# Editing a minibinder against a DUF4148 domain-containing protein

The binder covers a surface where short helical stretches flank a mostly polar loop with an exposed phenylalanine. This surface belongs to a DUF4148 domain-containing protein from Pseudomonadota, and the sequence shown may be just one domain of it.

Target: MKPIYLSAVFLLAMQATGLAQPIDSYTARLSSADHFNSTGQRLDSAAAIIRQDRANFYVYGNRDPDDEADSFFRSKDNRARLESMLNRGKFTPAARRAIVNGTPLIHVDIYEDSIDVAVEAD

Starting minibinder, 85 residues: SFEEVIEKYGQDPSPLVRAFAEQLREAAEQSTAETPEDLFKDFQQAGKEFVEERAEEIKAEGDPAVGLGFKKLMGALWDVVQANQ

Co-folded model of the target and the binder:
Amino acid sequence: MKPIYLSAVFLLAMQATGLAQPIDSYTARLSSADHFNSTGQRLDSAAAIIRQDRANFYVYGNRDPDDEADSFFRSKDNRARLESMLNRGKFTPAARRAIVNGTPLIHVDIYEDSIDVAVEAD
Amino acid sequence: SFEEVIEKYGQDPSPLVRAFAEQLREAAEQSTAETPEDLFKDFQQAGKEFVEERAEEIKAEGDPAVGLGFKKLMGALWDVVQANQ
Repeated sequence: MKPIYLSAVFLLAMQATGLAQPIDSYTARLSSADHFNSTGQRLDSAAAIIRQDRANFYVYGNRDPDDEADSFFRSKDNRARLESMLNRGKFTPAARRAIVNGTPLIHVDIYEDSIDVAVEAD
Repeated sequence: SFEEVIEKYGQDPSPLVRAFAEQLREAAEQSTAETPEDLFKDFQQAGKEFVEERAEEIKAEGDPAVGLGFKKLMGALWDVVQANQ
């Protein structure tokens, strides 16, 4: 059997499940520092805070033990897309409130045009 | 306490982070705020003014740890506000 057939079967099986595979996934702690920009102003939107976490990870080197890397938000252009992607994905009002008002551990699944964000149990 | 947080960052290895902390200490001394939340707004304003006044110095330093130090200091002060609610 040629390797080409195995690759085609894999791709069809992924589509047949009806579930898109994420491009990447990561877990991160949204620390108190992630709630502020570099002028000391408080960020009060979940999208801004999640974006700040990735900027702090990649640009400023702030990497807590709970923080994982990802391949997508390493790009500044992709971080600029984060708000629209969050608006298109799965993200509950309860998770939004927890992010804005606390320092939760989150899990992020990244798709081509959206992200799903959930708060994890500590 | 606010004072303990500001003192901690007044000992930061970065001169710019130390100066930022000193500007916040001065803002606290001059503040007429009656609540921790309103005092925190004075801290945010002082931080904004510091960055605006020292923009070229911060840019010339080019050290990402400086901006991160500012964010960490503000985060720690915010933790004090939250602990008082």

All structures and binding changes described here are computational predictions, not experimental observations. The binder meets the target with its third and fourth helices. Each variant is built on and compared with the reference, the best design so far, which is initially the starting sequence.

## Helix 4 and its neighbours on helix 3

The first variant changes binder Pro64 to Tyr, on helix 4, where the proline rests against target Tyr60. Predicted affinity is about the same, and the edit is not kept. The tyrosine reaches target Val59 as well as Tyr60. Elsewhere, binder Lys71 trades packing against target Gln52 for Tyr60, and binder Gln82 gains a hydrogen bond to the backbone of target Asn101. The added contacts bring no clear benefit.

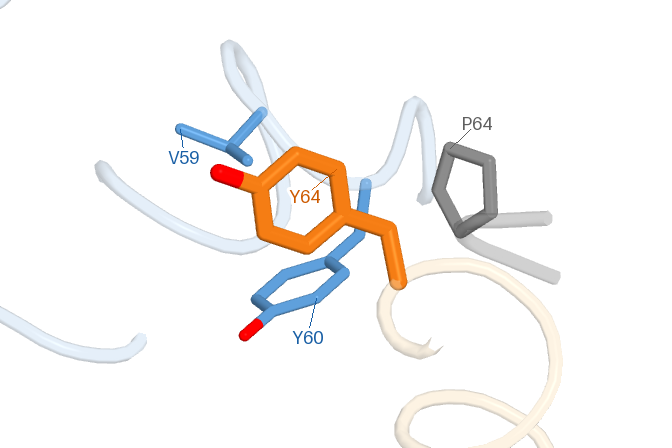
Binder Pro64 to Tyr beside target Val59 and Tyr60, with the old side chain in gray, the new one in orange and target residues in blue. The close-ups each come from a single predicted structure, whose polar contacts are dashed; only those that persist from model to model count as bonds in the text.

Next, binder Phe40 to Tyr is paired with Lys71 to Arg. Phe40, on helix 3, lies against target Phe36. Lys71, on helix 4, sits among target Ala33, Asn37, Ser38 and Gln52, and hydrogen-bonds to Gln52 and Asn56. The variant ranks far worse. It yields no reliable model of the complex, and this result alone cannot separate the two edits.

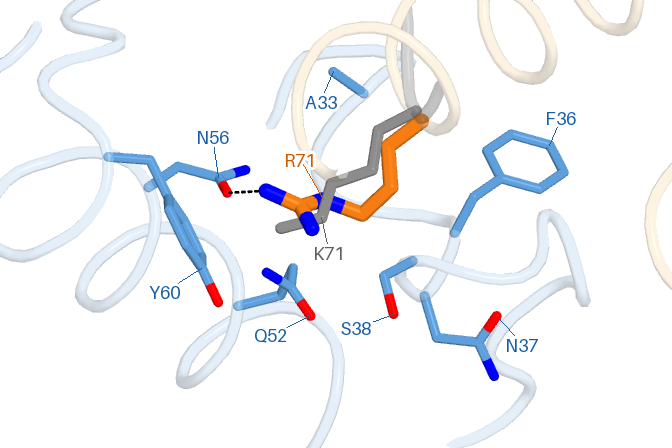
Binder Lys71 to Arg, with target Ala33, Asn37, Ser38, Gln52 and Asn56.

Binder Gly75 to Asn adds a side chain where helix 4 only grazes target Ser32, Ala33 and Phe36. The calculation strongly disfavors it. The binder's placement becomes uncertain, possibly because the helix passes too close to the target to fit an amide here.

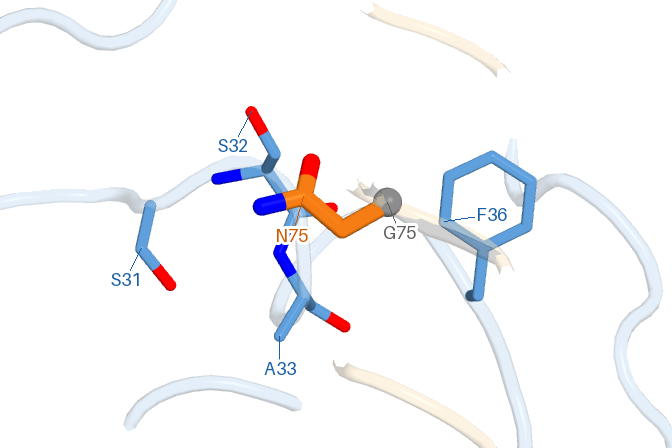
Binder Gly75 to Asn, overlaid on the reference pose near target Ser32, Ala33 and Phe36.

Binder Gly75 to Ser puts a smaller group into the same space. Predicted affinity is lower, though the drop is less than with asparagine. Serine contacts target Ser32 and Phe36, while binder Lys71 loses both its hydrogen bond and its packing with target Gln52. Even a small side chain may nudge the helix out of place.

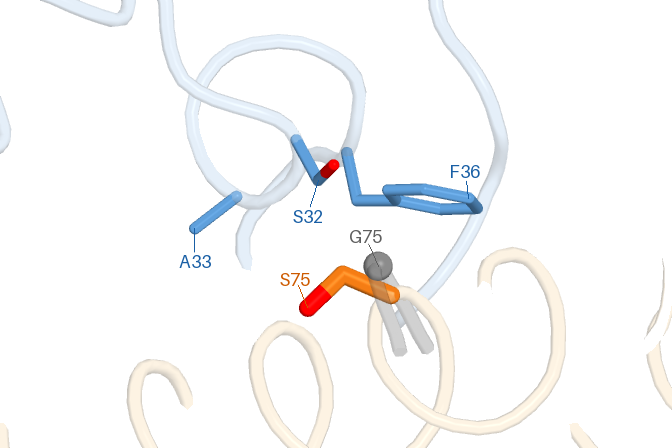
Binder Gly75 to Ser, with target Ser32, Ala33 and Phe36.

## Along the target loop and its flanking helices

On helix 3, binder Gln44 to Met replaces a residue that hydrogen-bonds through its backbone to target Gln41 and through its side chain to the backbone of target Arg42. The predicted effect is strongly negative. No dependable bound structure emerges, but a plausible cause is that methionine, though similar in length, lacks the amide that pairs with this polar loop.

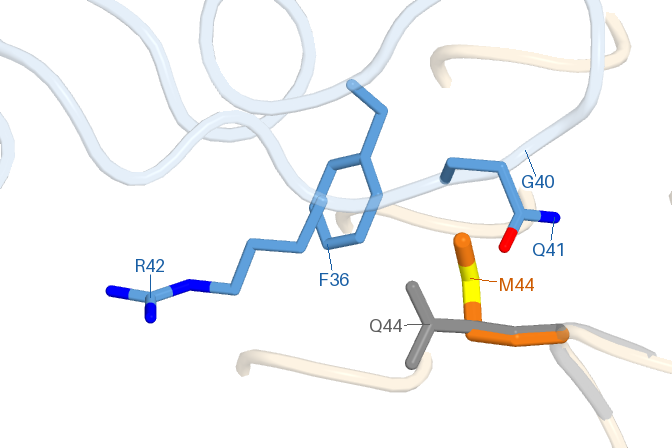
Binder Gln44 to Met, superimposed on the reference pose by target Gly40, Gln41 and Arg42.

Another variant combines binder Phe70 to His with Lys71 to Val. Phe70 just brushes target Ser38, while Lys71 extends to target Gln52 and Asn56. The pair is expected to reduce affinity greatly, and its contacts cannot be assigned. Valine is probably too short to span the lysine's site and is less suited to a helix, although histidine may contribute too.

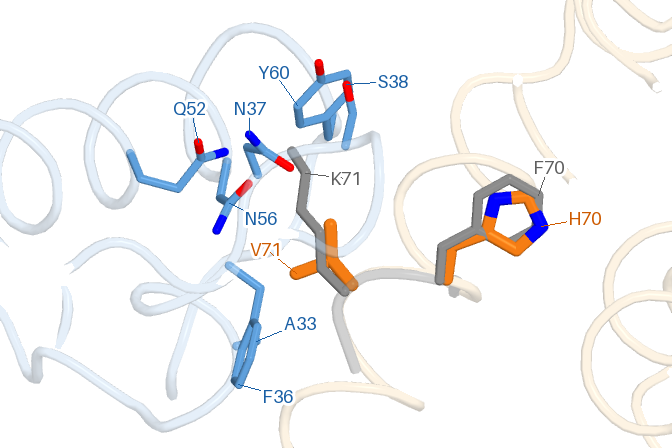
Binder Lys71 to Val and Phe70 to His, near target Asn37, Ser38, Gln52 and Asn56.

Binder Lys48 to Gly comes with Lys71 to Glu. Lys48 makes only marginal contact with target Thr39 and Gln41, whereas Lys71 is well inside the interface. Predicted affinity is much lower, with no trustworthy placement of the binder. Glycine may loosen helix 3, and a partly buried carboxylate may be costly at position 71, but neither effect is isolated.

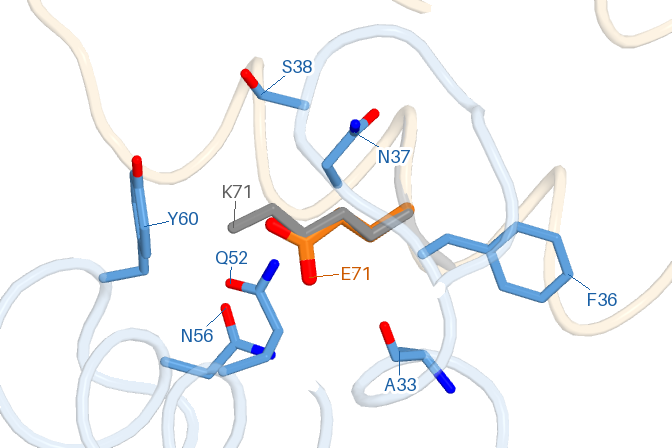
Binder Lys71 to Glu, laid over the reference pose with target Asn37, Ser38, Gln52 and Asn56.

Binder Pro64 to Phe and Trp78 to Tyr alter opposite ends of the helix 4 contact strip. Pro64 meets target Tyr60, and Trp78 leans on target Phe36 and Arg42. This variant ranks much worse, and its binding geometry is unresolved. Since position 64 tolerates tyrosine, suspicion falls on losing the broad indole ring at 78, though that edit is not tested alone.

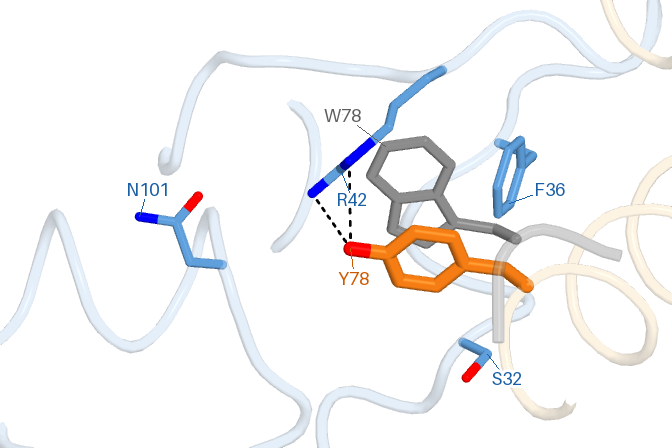
Binder Trp78 to Tyr, with target Ser32, Phe36, Arg42 and Asn101.

Binder Phe40 to Asp and Gln44 to Ala replace the ring against target Phe36 and the amide bonded to the backbone of target Arg42. Together they are heavily disfavored by the calculation, which finds no convincing complex. Removing either the aromatic packing or the polar contact could be responsible.

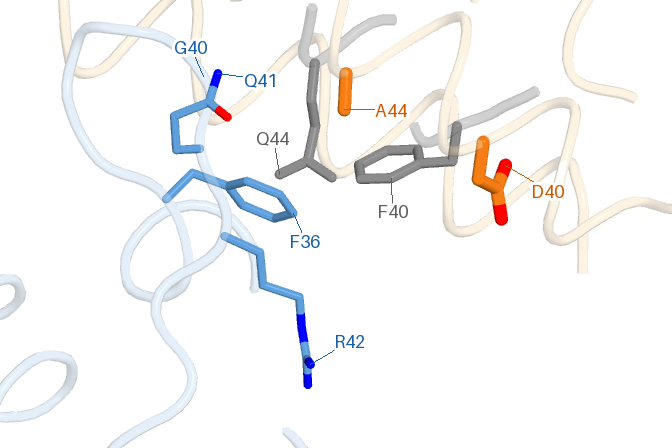
Binder Gln44 to Ala and Phe40 to Asp, overlaid on the reference pose with target Phe36, Gln41 and Arg42.

Binder Gln44 to Leu again replaces the amide facing target Gln41 and Arg42, this time with a branched hydrocarbon. Predicted affinity is far lower. There are no reliable contacts to inspect, but the agreement with methionine suggests that this position needs a side chain capable of polar interactions.

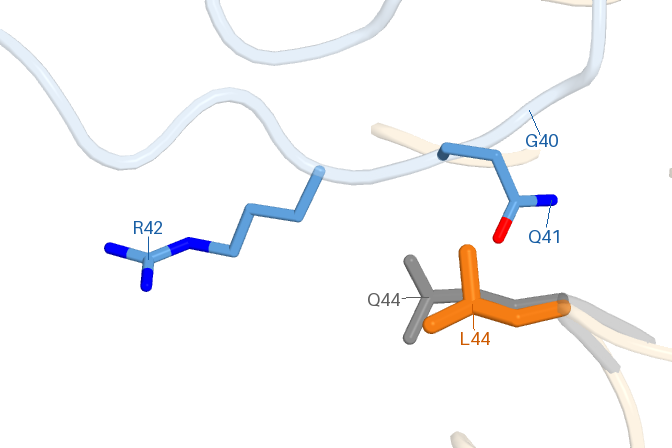
Binder Gln44 to Leu, placed on the reference pose beside target Gly40, Gln41 and Arg42.

## Around target Phe36, Gln52 and Asn56

Binder Lys71 to Tyr puts a ring in place of the flexible chain that reaches target Gln52 and Asn56. The predicted effect is large and negative. The model cannot settle on a bound arrangement, perhaps because a wide, rigid ring cannot follow the lysine's path.

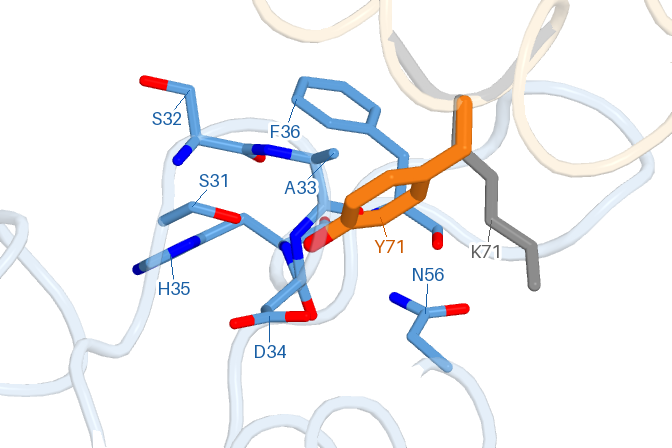
Binder Lys71 to Tyr, superimposed on the reference pose near target Ser32, Ala33, Phe36 and Asn56.

Binder Lys71 to Arg, now alone, keeps the positive charge beside the same two target amides. It ranks worse. Arginine contacts target Phe36, Asn37 and Gln52 and retains the hydrogen bond to Asn56, but not the one to Gln52. Charge alone appears insufficient, and the broader guanidinium group may fit less well.

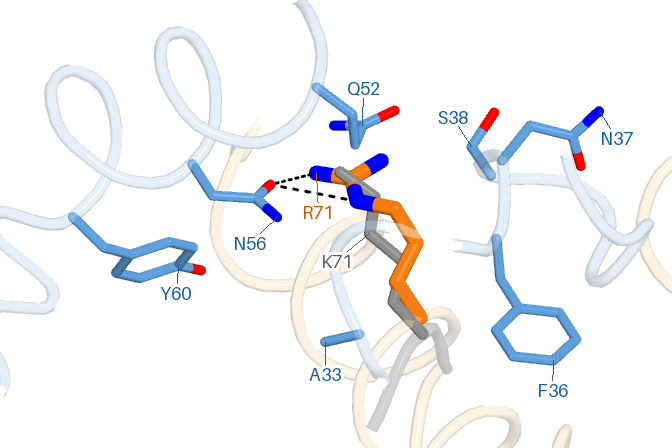
Binder Lys71 to Arg, with target Phe36, Asn37, Gln52 and Asn56.

Binder Phe40 to Tyr, also alone, adds a hydroxyl to the ring touching target Phe36. This is expected to reduce affinity sharply, and no credible pose remains. The hydroxyl may lack room or a hydrogen-bond partner. This edit could by itself account for the size of the earlier loss when paired with Arg71.

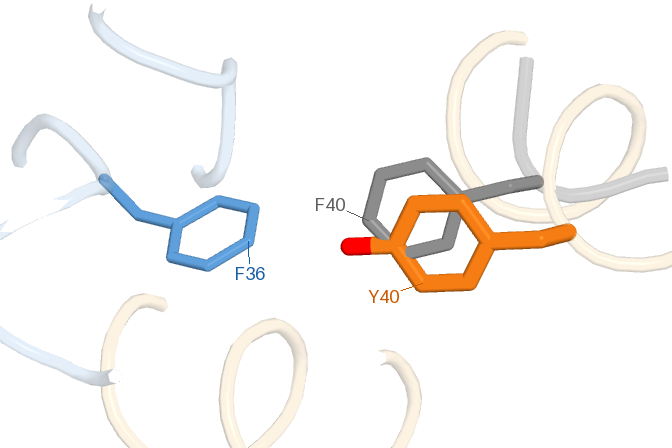
Binder Phe40 to Tyr beside target Phe36.

## The target loop from Ser38 to Asp44

Binder Gly47 to Gln adds a long polar side chain to helix 3, where glycine scarcely reaches target Thr39. Predicted affinity is much higher, and this variant becomes the reference. Gln47 hydrogen-bonds to the backbone of target Thr39 and lies against Gly40 and Gln41, probably filling an empty space while satisfying an exposed backbone group.

The surrounding contacts shift too. Binder Phe70 gains packing with target Thr39, and binder Trp78 with target Ser32 and His35. Binder Gln44 loses its backbone hydrogen bond to target Gln41, while binder Val51 and Lys71 stop packing against target Thr39 and Gln52, respectively.

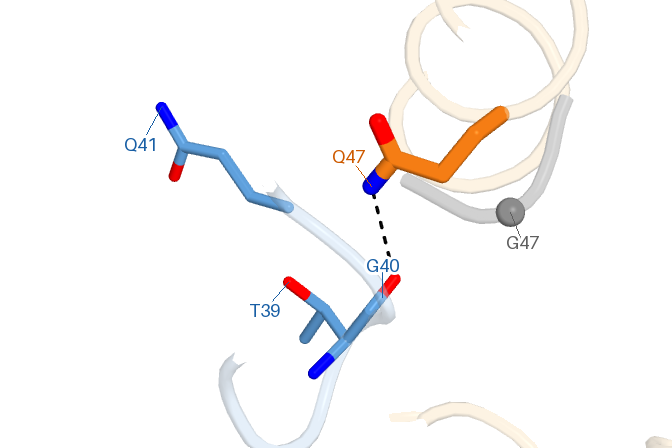
Binder Gly47 to Gln, with target Thr39, Gly40 and Gln41.

With Gln47 carried forward, binder Phe70 to Val shrinks a side chain that now rests on target Ser38 and Thr39. The predicted effect is roughly neutral, so Phe70 stays. Valine keeps only the Thr39 contact, suggesting that the ring's contact with Ser38 adds little.

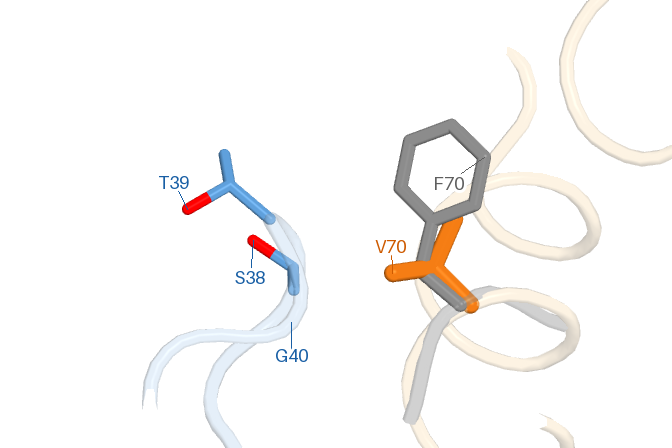
Binder Phe70 to Val, with target Ser38, Thr39 and Gly40.

Binder Gln44 to Arg is combined with Lys71 to Met. In this reference, Gln44 only skims target Arg42, while Lys71 contacts target Phe36, Asn37 and Ser38 and hydrogen-bonds to Asn56. The calculation favors the pair, and both edits are kept.

Arg44 lies along target Arg42 and forms a salt bridge with target Asp44, consistent with a preference for polar side chains here. Met71 gives up the hydrogen bond but nestles against target Phe36, Asn37, Ser38, Gln52, Asn56 and Tyr60. A slender, flexible shape may therefore matter more than charge at 71, at least with Gln47 present. Neither edit is tested alone, so the gain belongs to the pair.

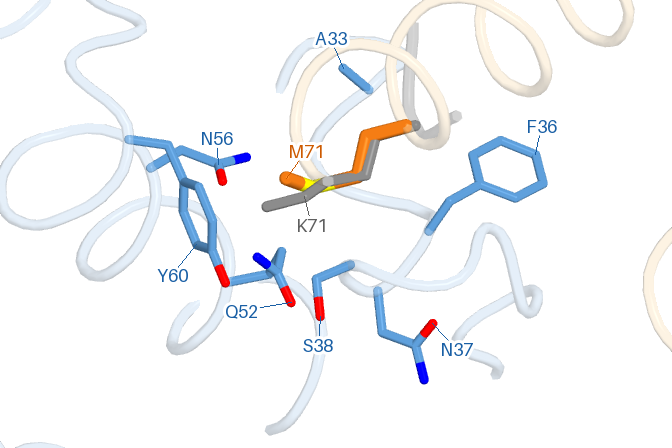
Binder Lys71 to Met, among target Phe36, Asn37, Ser38, Gln52, Asn56 and Tyr60.

## The whole interface

The best design carries Gln44 to Arg, Gly47 to Gln and Lys71 to Met. It ranks far better than the start, and its interface is modelled with confidence.

Final minibinder: SFEEVIEKYGQDPSPLVRAFAEQLREAAEQSTAETPEDLFKDFRQAQKEFVEERAEEIKAEGDPAVGLGFMKLMGALWDVVQANQ

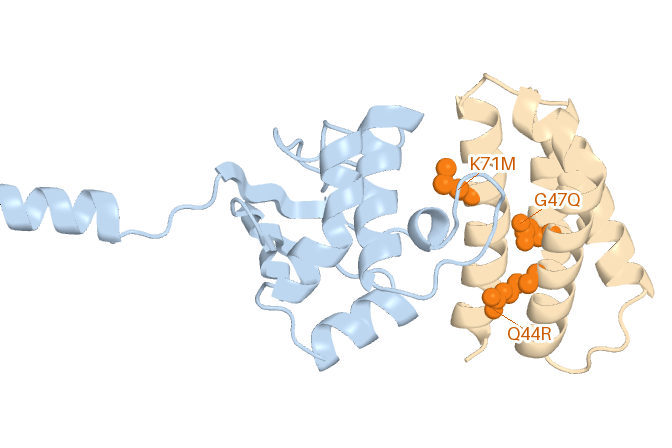
The final complex, with the target in pale blue, the binder in pale orange and the side chains that differ from the start as orange spheres.

The predictions favor a binder that surrounds target Phe36 with nonpolar side chains, here Phe40, Met74 and Trp78, and meets the adjoining loop with long polar ones. Binder Gln47, bonded to the loop backbone, has the clearest individual support. Binder Arg44, reaching target Asp44, is favored together with an unbranched, flexible Met71. Binder Leu68 against target Tyr60 and Asn62, and binder Asp79 bonded to target Ser32, complete the interface, though like Met74 they are untested.

Binder positions 64 and 70 tolerate tyrosine and valine, respectively, without predicted gain. The calculations favor keeping glycine at 75 and argue against a ring hydroxyl at 40, purely hydrophobic side chains at 44 and bulky end groups at 71.